The target is a MoaD/ThiS family protein from Candidatus Verstraetearchaeota.

Target sequence: MGKVTVKFYQDIRDAAGVPSVEIEIEGPTPLTFFLENLAGRFERLKPLLGSLQTERAAAIVLVNGRAPIPISSAVLVGGEEISILPMVEGG

Starting minibinder sequence: SRLMRALYNFIQAQANYPPDSPELKQAAANFKDALKEYREEIKDSGDENGFELLRLLENYYRPYIEEAAQ

All structures and changes in binding described here are computed from modelled interfaces, not measured.

## Step 1: Ala28→Leu and Tyr61→His

The binder carrying Ala28→Leu and Tyr61→His is predicted to bind about as well as the parent sequence, meaning the best design so far. Neither position 28 in helix 2 nor position 61 in helix 3 holds a steady contact with the target, before or after, which probably explains the tolerance. The starting design remains the parent.

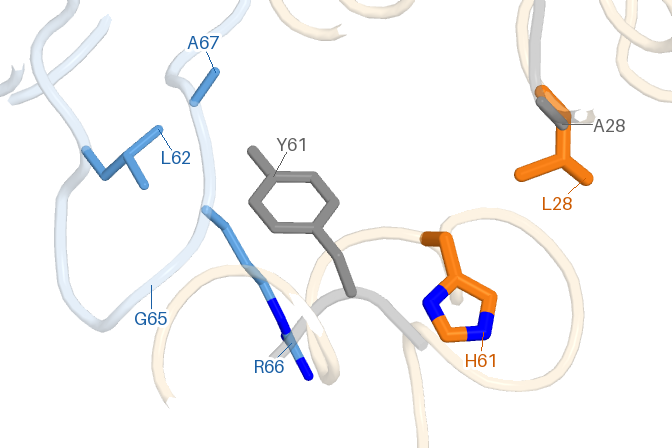
Tyr61→His and Ala28→Leu with target Leu62, Gly65, Arg66 and Ala67, showing old side chains in gray, new ones in orange and target residues in blue. In every panel, a dashed line is a polar contact in that particular model; the text counts only contacts that most of the models share.

## Step 2: Leu56→Phe and Leu57→Asn

In terms of predicted binding, Leu56→Phe with Leu57→Asn is a large step backward. In the parent, these helix 3 leucines meet a hydrophobic patch: Leu56 rests against target Tyr9 and Leu62, while Leu57 grazes target Leu62 and Leu85. The variant cannot be placed reliably on the target. Added bulk, added polarity or both could be responsible, and the pair is dropped.

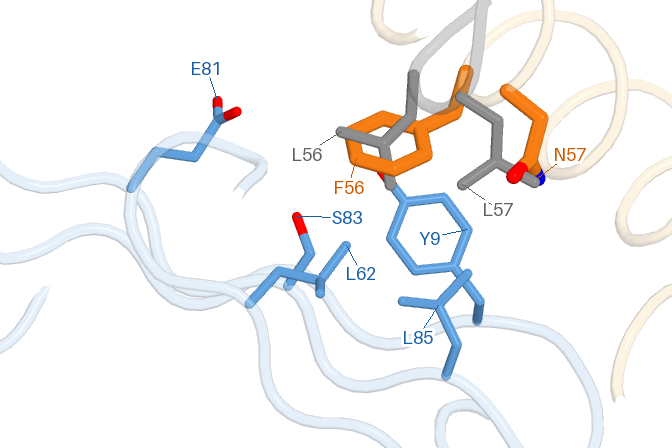
Leu56→Phe and Leu57→Asn with target Tyr9, Leu62, Glu81, Ser83 and Leu85.

## Step 3: Asn49→Gln

Modelled in complex with the target, the Asn49→Gln variant seems no different as a binder. Asn49, in helix 3, forms a hydrogen bond with target Arg13. Glutamine carries the same amide one carbon farther out and lies against that arginine instead. The trade appears even, and the parent is unchanged.

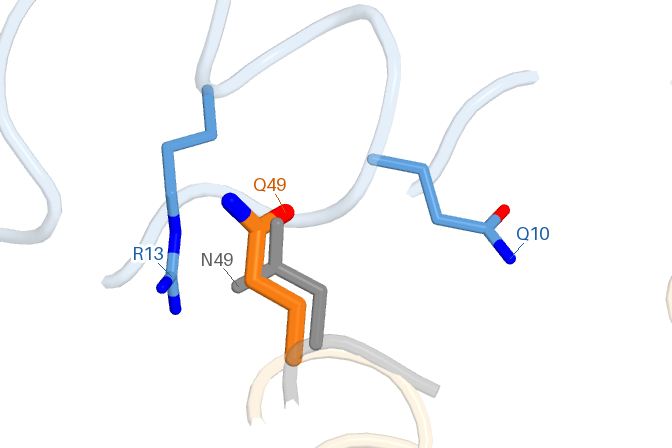
Asn49→Gln with target Gln10 and Arg13.

## Step 4: Leu7→Tyr

With Leu7→Tyr, the binder is predicted to fall far short of the parent sequence. Leu7 in helix 1 sits against target Ile60, pairing two aliphatic side chains. With tyrosine, no dependable binding arrangement emerges. A large, rigid ring ending in a hydroxyl plausibly fits this spot poorly, so leucine stays.

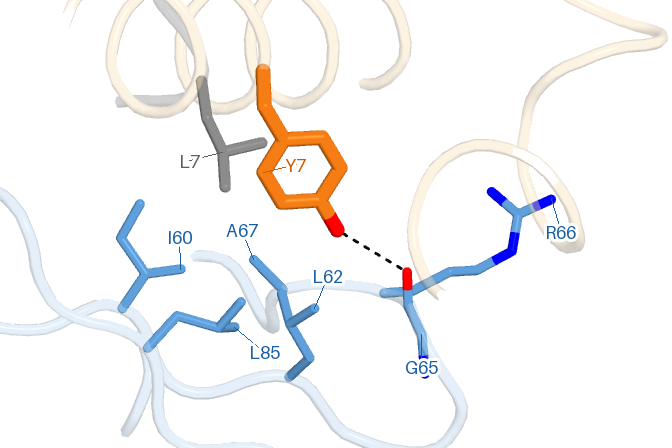
Leu7→Tyr with target Ile60, Leu62, Gly65, Arg66, Ala67 and Leu85.

## Step 5: Pro63→Asp

For predicted binding, Pro63→Asp is a large improvement over the parent sequence. Pro63, in helix 3, has no lasting contact with the target. Aspartate lies against target Arg66 and forms a salt bridge with it, setting a negative carboxylate beside a positive guanidinium group.

This pairing is a likely source of the gain. Replacing proline may also steady the helix, since proline lacks the backbone NH used in helical hydrogen bonds. The variant becomes the new parent.

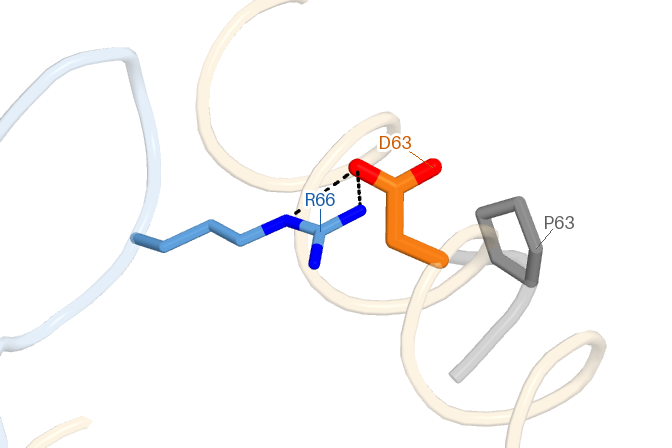
Pro63→Asp with target Arg66, the old binder laid onto the new pose.

## Step 6: Leu57→Phe

The modelled Leu57→Phe variant appears to be a much weaker binder. Where leucine only brushes target Leu62 and Leu85, phenylalanine presses against Leu85. Elsewhere, however, binder Gln14 loses contact with target Ile69, and binder Asp63 no longer nestles against target Arg66. The ring may shift how the binder sits, gaining a local contact at the expense of distant ones. Leu57 is retained.

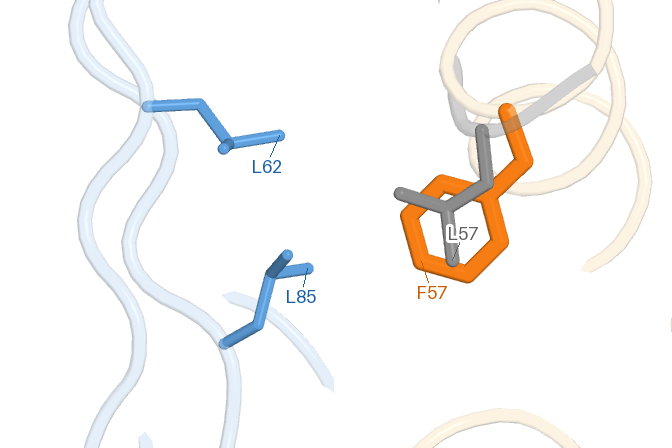
Leu57→Phe with target Leu62 and Leu85.

## Step 7: Leu7→Ile and Leu53→Ile

Carrying Leu7→Ile and Leu53→Ile, the binder is expected to underperform the parent sequence. Ile7 makes only marginal contact with target Ile60. Ile53, in helix 3, keeps leucine's partners, target Tyr9, Gln10 and Leu85, and binder Leu56 now reaches target Leu85 too.

Isoleucine is as large as leucine but branches closer to the backbone, which changes its reach and suits helices less well. The looser fit at position 7 is suggestive, though neither substitution is isolated here. Both are discarded.

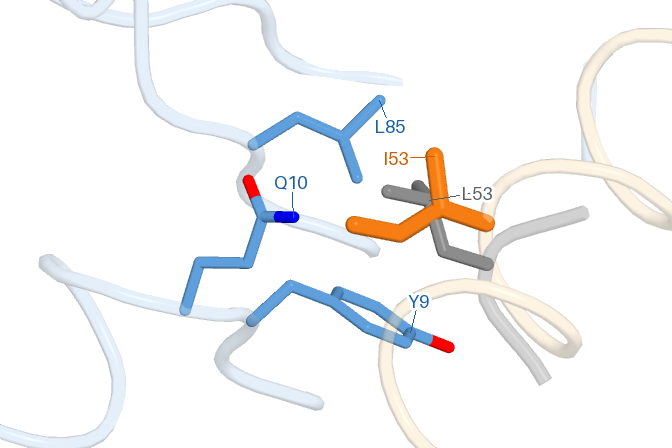
Leu53→Ile with target Tyr9, Gln10 and Leu85.

## Step 8: Leu7→Val and Leu53→Asn

As far as computed binding goes, Leu7→Val with Leu53→Asn is a major setback. Val7 still meets target Ile60, which binder Met4 and Ile11 now also touch, and Met4 additionally reaches target Met87. Asn53 hydrogen-bonds to target Gln10 and stays against Leu85, but gives up target Tyr9.

The new contacts do not compensate. A polar amide on a largely hydrophobic surface may be costly, as may the smaller side chain at position 7. The parent keeps both leucines.

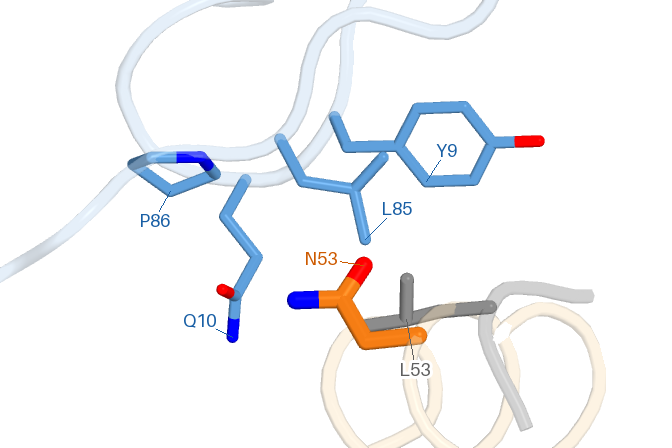
Leu53→Asn with target Tyr9, Gln10, Leu85 and Pro86.

## Step 9: Leu7→Ala and Leu56→Gly

In the model, the variant with Leu7→Ala and Leu56→Gly looks like a far weaker binder. These substitutions remove the side chains that cover target Ile60 from helix 1 and target Tyr9 and Leu62 from helix 3, and the complex has no trustworthy pose. Lost hydrophobic burial is a reasonable explanation, and glycine may also loosen the helix. Neither change is kept.

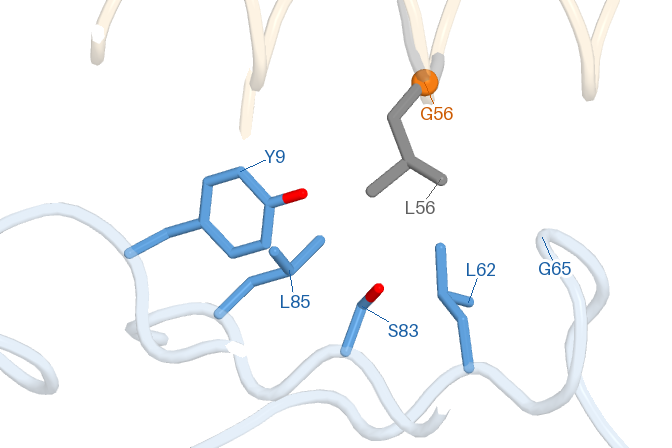
Leu56→Gly with target Tyr9, Leu62, Gly65, Ser83 and Leu85, the variant laid onto the earlier design's pose.

## Step 10: Ser1→Asn and Leu57→Tyr

The binder bearing Ser1→Asn and Leu57→Tyr is predicted to perform much worse than the parent sequence. Ser1, at the N terminus, only skims target Val88 and Glu89, and Leu57 is likewise in light contact with target Leu62 and Leu85. The variant's placement is uncertain. Step 6 makes the ring at position 57 the stronger suspect, but Asn1 may contribute. The parent stands.

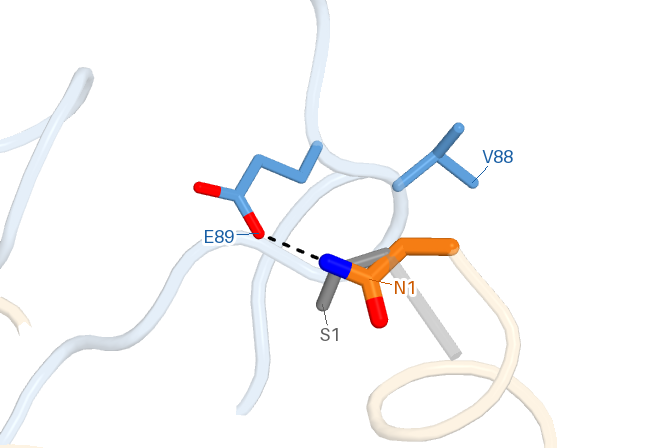
Ser1→Asn with target Val88 and Glu89.

## Step 11: Arg5→Lys and Leu57→Asp

In predicted binding, Arg5→Lys with Leu57→Asp is a large loss. Arg5 in helix 1 lightly touches target Met87 and Glu89, and lysine preserves its positive charge. Aspartate is the more drastic change, putting a charge where leucine borders target Leu62 and Leu85. No convincing complex results. The cost of shielding a carboxylate from water could explain this, although the two effects cannot be separated. The pair is set aside.

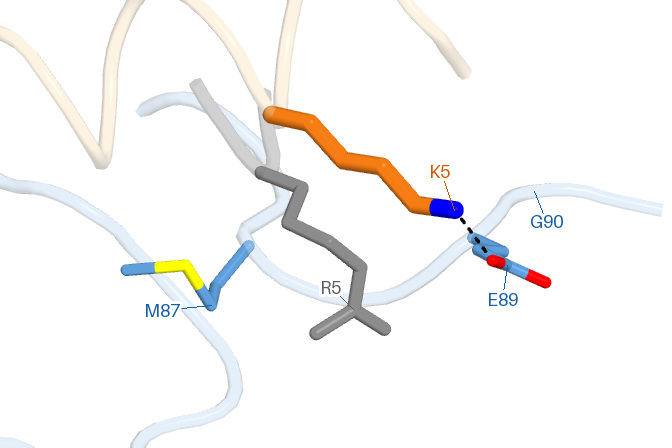
Arg5→Lys with target Met87, Glu89 and Gly90.

## Step 12: Asp63→Asn and Glu67→Val

Modelled with the target, the variant combining Asp63→Asn and Glu67→Val appears to bind more weakly. In the parent, both acidic residues, about a turn apart on helix 3, form salt bridges with target Arg66. Their neutral replacements hardly touch it.

Other contacts shift: binder Ala15 replaces Gln14 against target Ile69, Asn49 gains a backbone hydrogen bond with target Gln10, and Leu56 reaches target Leu85. The net loss suggests that negative charge near Arg66 matters, without showing each acid's share. Both acids stay.

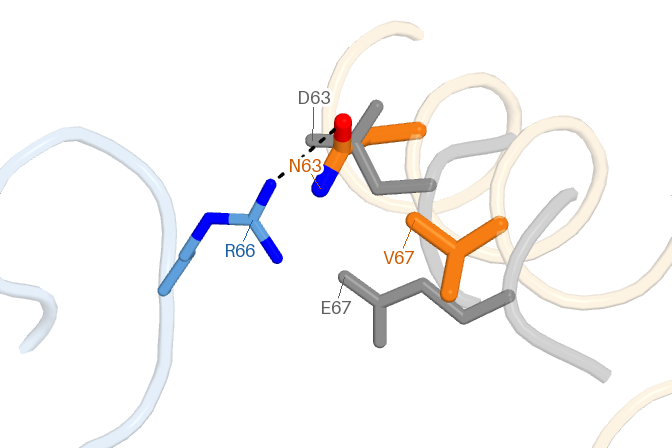
Asp63→Asn and Glu67→Val with target Arg66.

## Step 13: Glu67→Asp

With Glu67→Asp, the binder is predicted to roughly match the parent sequence. Aspartate is one carbon shorter but preserves the salt bridge with target Arg66. Either length appears to serve, perhaps because arginine is long and flexible enough to adjust. The parent keeps Glu67.

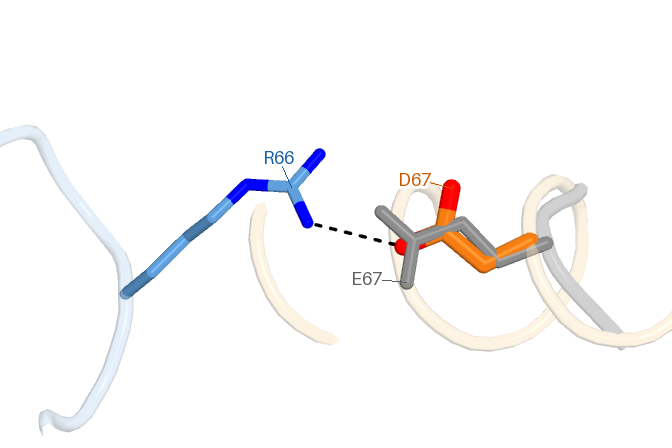
Glu67→Asp with target Arg66.

## Step 14: Leu56→Phe

In terms of modelled binding, Leu56→Phe alone is a step backward. The ring retains target Tyr9 and Leu62 and extends to Ser83 and Leu85. Meanwhile, binder Tyr60 leaves target Arg66 and Ala67 for Leu62, Ala15 takes over from Gln14 at target Ile69, and Asn49 gains a backbone hydrogen bond with target Gln10.

As in step 6, a larger side chain seems to disturb the surrounding fit, so touching more of the target need not help. Leu56 remains.

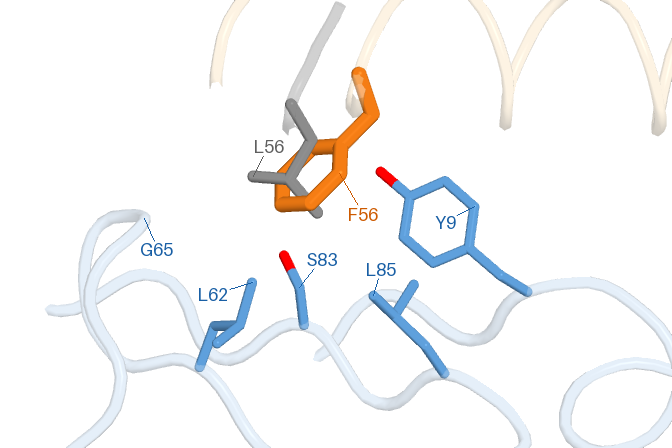
Leu56→Phe with target Tyr9, Leu62, Gly65, Ser83 and Leu85.

## Step 15: Met4→Phe and Leu56→Phe

The variant with Met4→Phe and Leu56→Phe, modelled on the target, seems a much weaker binder. In helix 1, Phe4 keeps methionine's contacts with target Leu85 and Pro86 and adds Gln10. Phe56 has the same partners as in step 14. Binder Leu53 loses target Leu85, Tyr60 trades target Arg66 for Leu62 and Gly65, and Ala15 again replaces Gln14 at target Ile69.

The loss exceeds that of Phe56 alone, implying an extra cost for Phe4 in this setting. Both rings converge on target Leu85 and may crowd out Leu53. Neither is adopted.

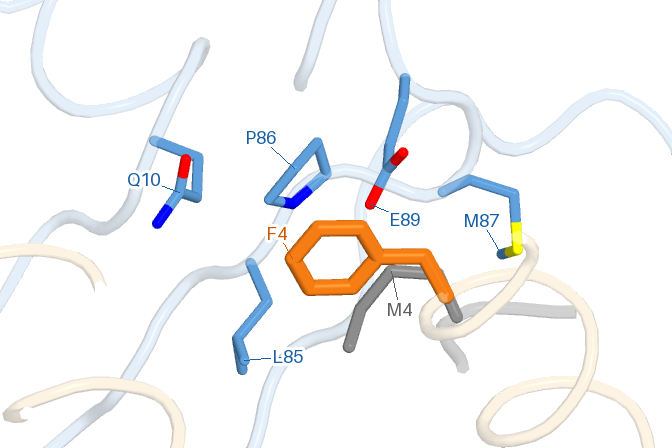
Met4→Phe with target Gln10, Leu85, Pro86, Met87 and Glu89.

## Step 16: Tyr8→His and Asn49→Gln

The binder carrying Tyr8→His and Asn49→Gln is predicted to outperform the parent sequence. His8 in helix 1 lies against target Met87, as tyrosine does, with a smaller ring. Asn49 in the current parent only grazes target Tyr9, Gln10 and Arg13. The longer Gln49 settles against Tyr9 and Arg13 and hydrogen-bonds to the backbone of Gln10.

These contacts offer a plausible explanation, but Asn49→Gln alone makes little difference in step 3, on an earlier parent. The gain could come from His8, from Gln49 in its new context, or from both. The pair is carried into the new parent.

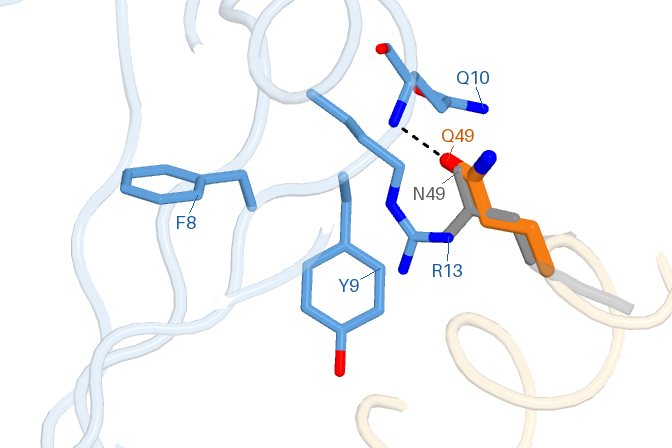
Asn49→Gln with target Phe8, Tyr9, Gln10 and Arg13.

## Step 17: Leu57→Asn

For computed binding, Leu57→Asn is a setback relative to the parent sequence. Leucine's light touch on target Leu62 and Leu85 gives way to no steady contact. Binder Leu53 loses target Leu85 as Leu56 gains it, Asp63 no longer lies snugly against target Arg66, and Ala15 replaces Gln14 at target Ile69.

Aromatic, polar and charged replacements at position 57 all accompany predicted losses. Despite its slight contact, leucine may support the neighboring interface residues or the binder's own fold. It is kept.

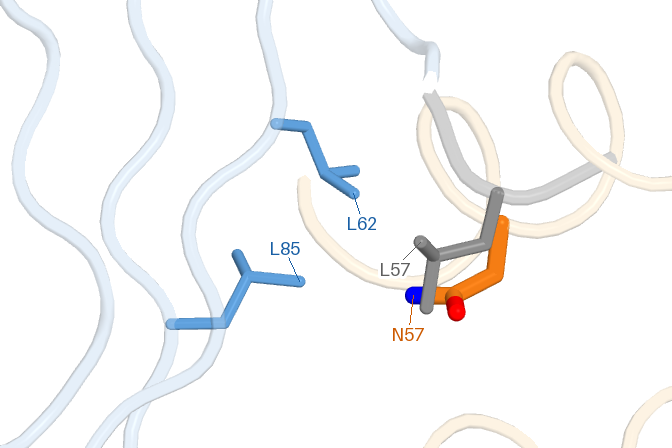
Leu57→Asn with target Leu62 and Leu85.

## What the predictions favor

The best design overall comes from step 16 and carries Tyr8→His, Asn49→Gln and Pro63→Asp. It has a confidently modelled interface and is predicted to bind far better than the starting design.

Final sequence: SRLMRALHNFIQAQANYPPDSPELKQAAANFKDALKEYREEIKDSGDEQGFELLRLLENYYRDYIEEAAQ

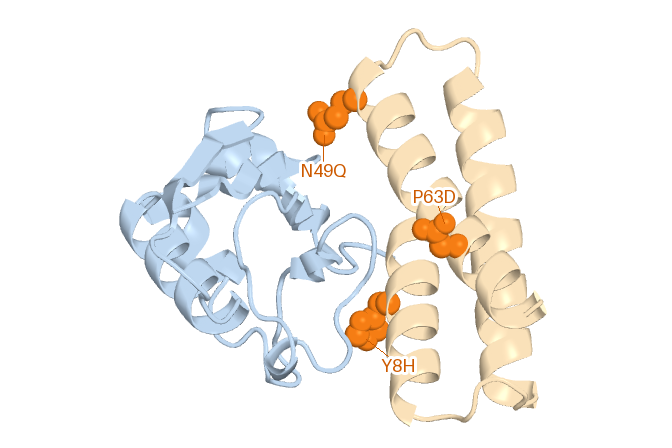
The final complex, with the target in pale blue, the binder in pale orange and the side chains that differ from the start as orange spheres.

The predictions favor a hydrophobic center of moderately sized side chains from helices 1 and 3. Binder Leu7 covers target Ile60, Met4 meets target Leu85, and Leu53 and Leu56 together cover target Tyr9, Gln10, Leu62 and Leu85, with Leu57 alongside. Binder Ile11, Gln14 and Tyr60 extend the interface across target Arg66, Ala67 and Ile69, though their own side-chain preferences are untested.

At the edges, the predictions favor matching polar partners. Target Arg66 is best served by acids at binder positions 63 and 67, with either glutamate or aspartate at 67. Gln49, reaching target Tyr9, Gln10 and Arg13, is favored in combination with His8 against target Met87.

The changes to avoid are aromatic rings at positions 7, 56 and 57, a ring at 4 alongside one at 56, a polar residue at 57, and loss of both acids near target Arg66. Shrinking or reshaping the central leucines also fares poorly, although that evidence comes from paired substitutions.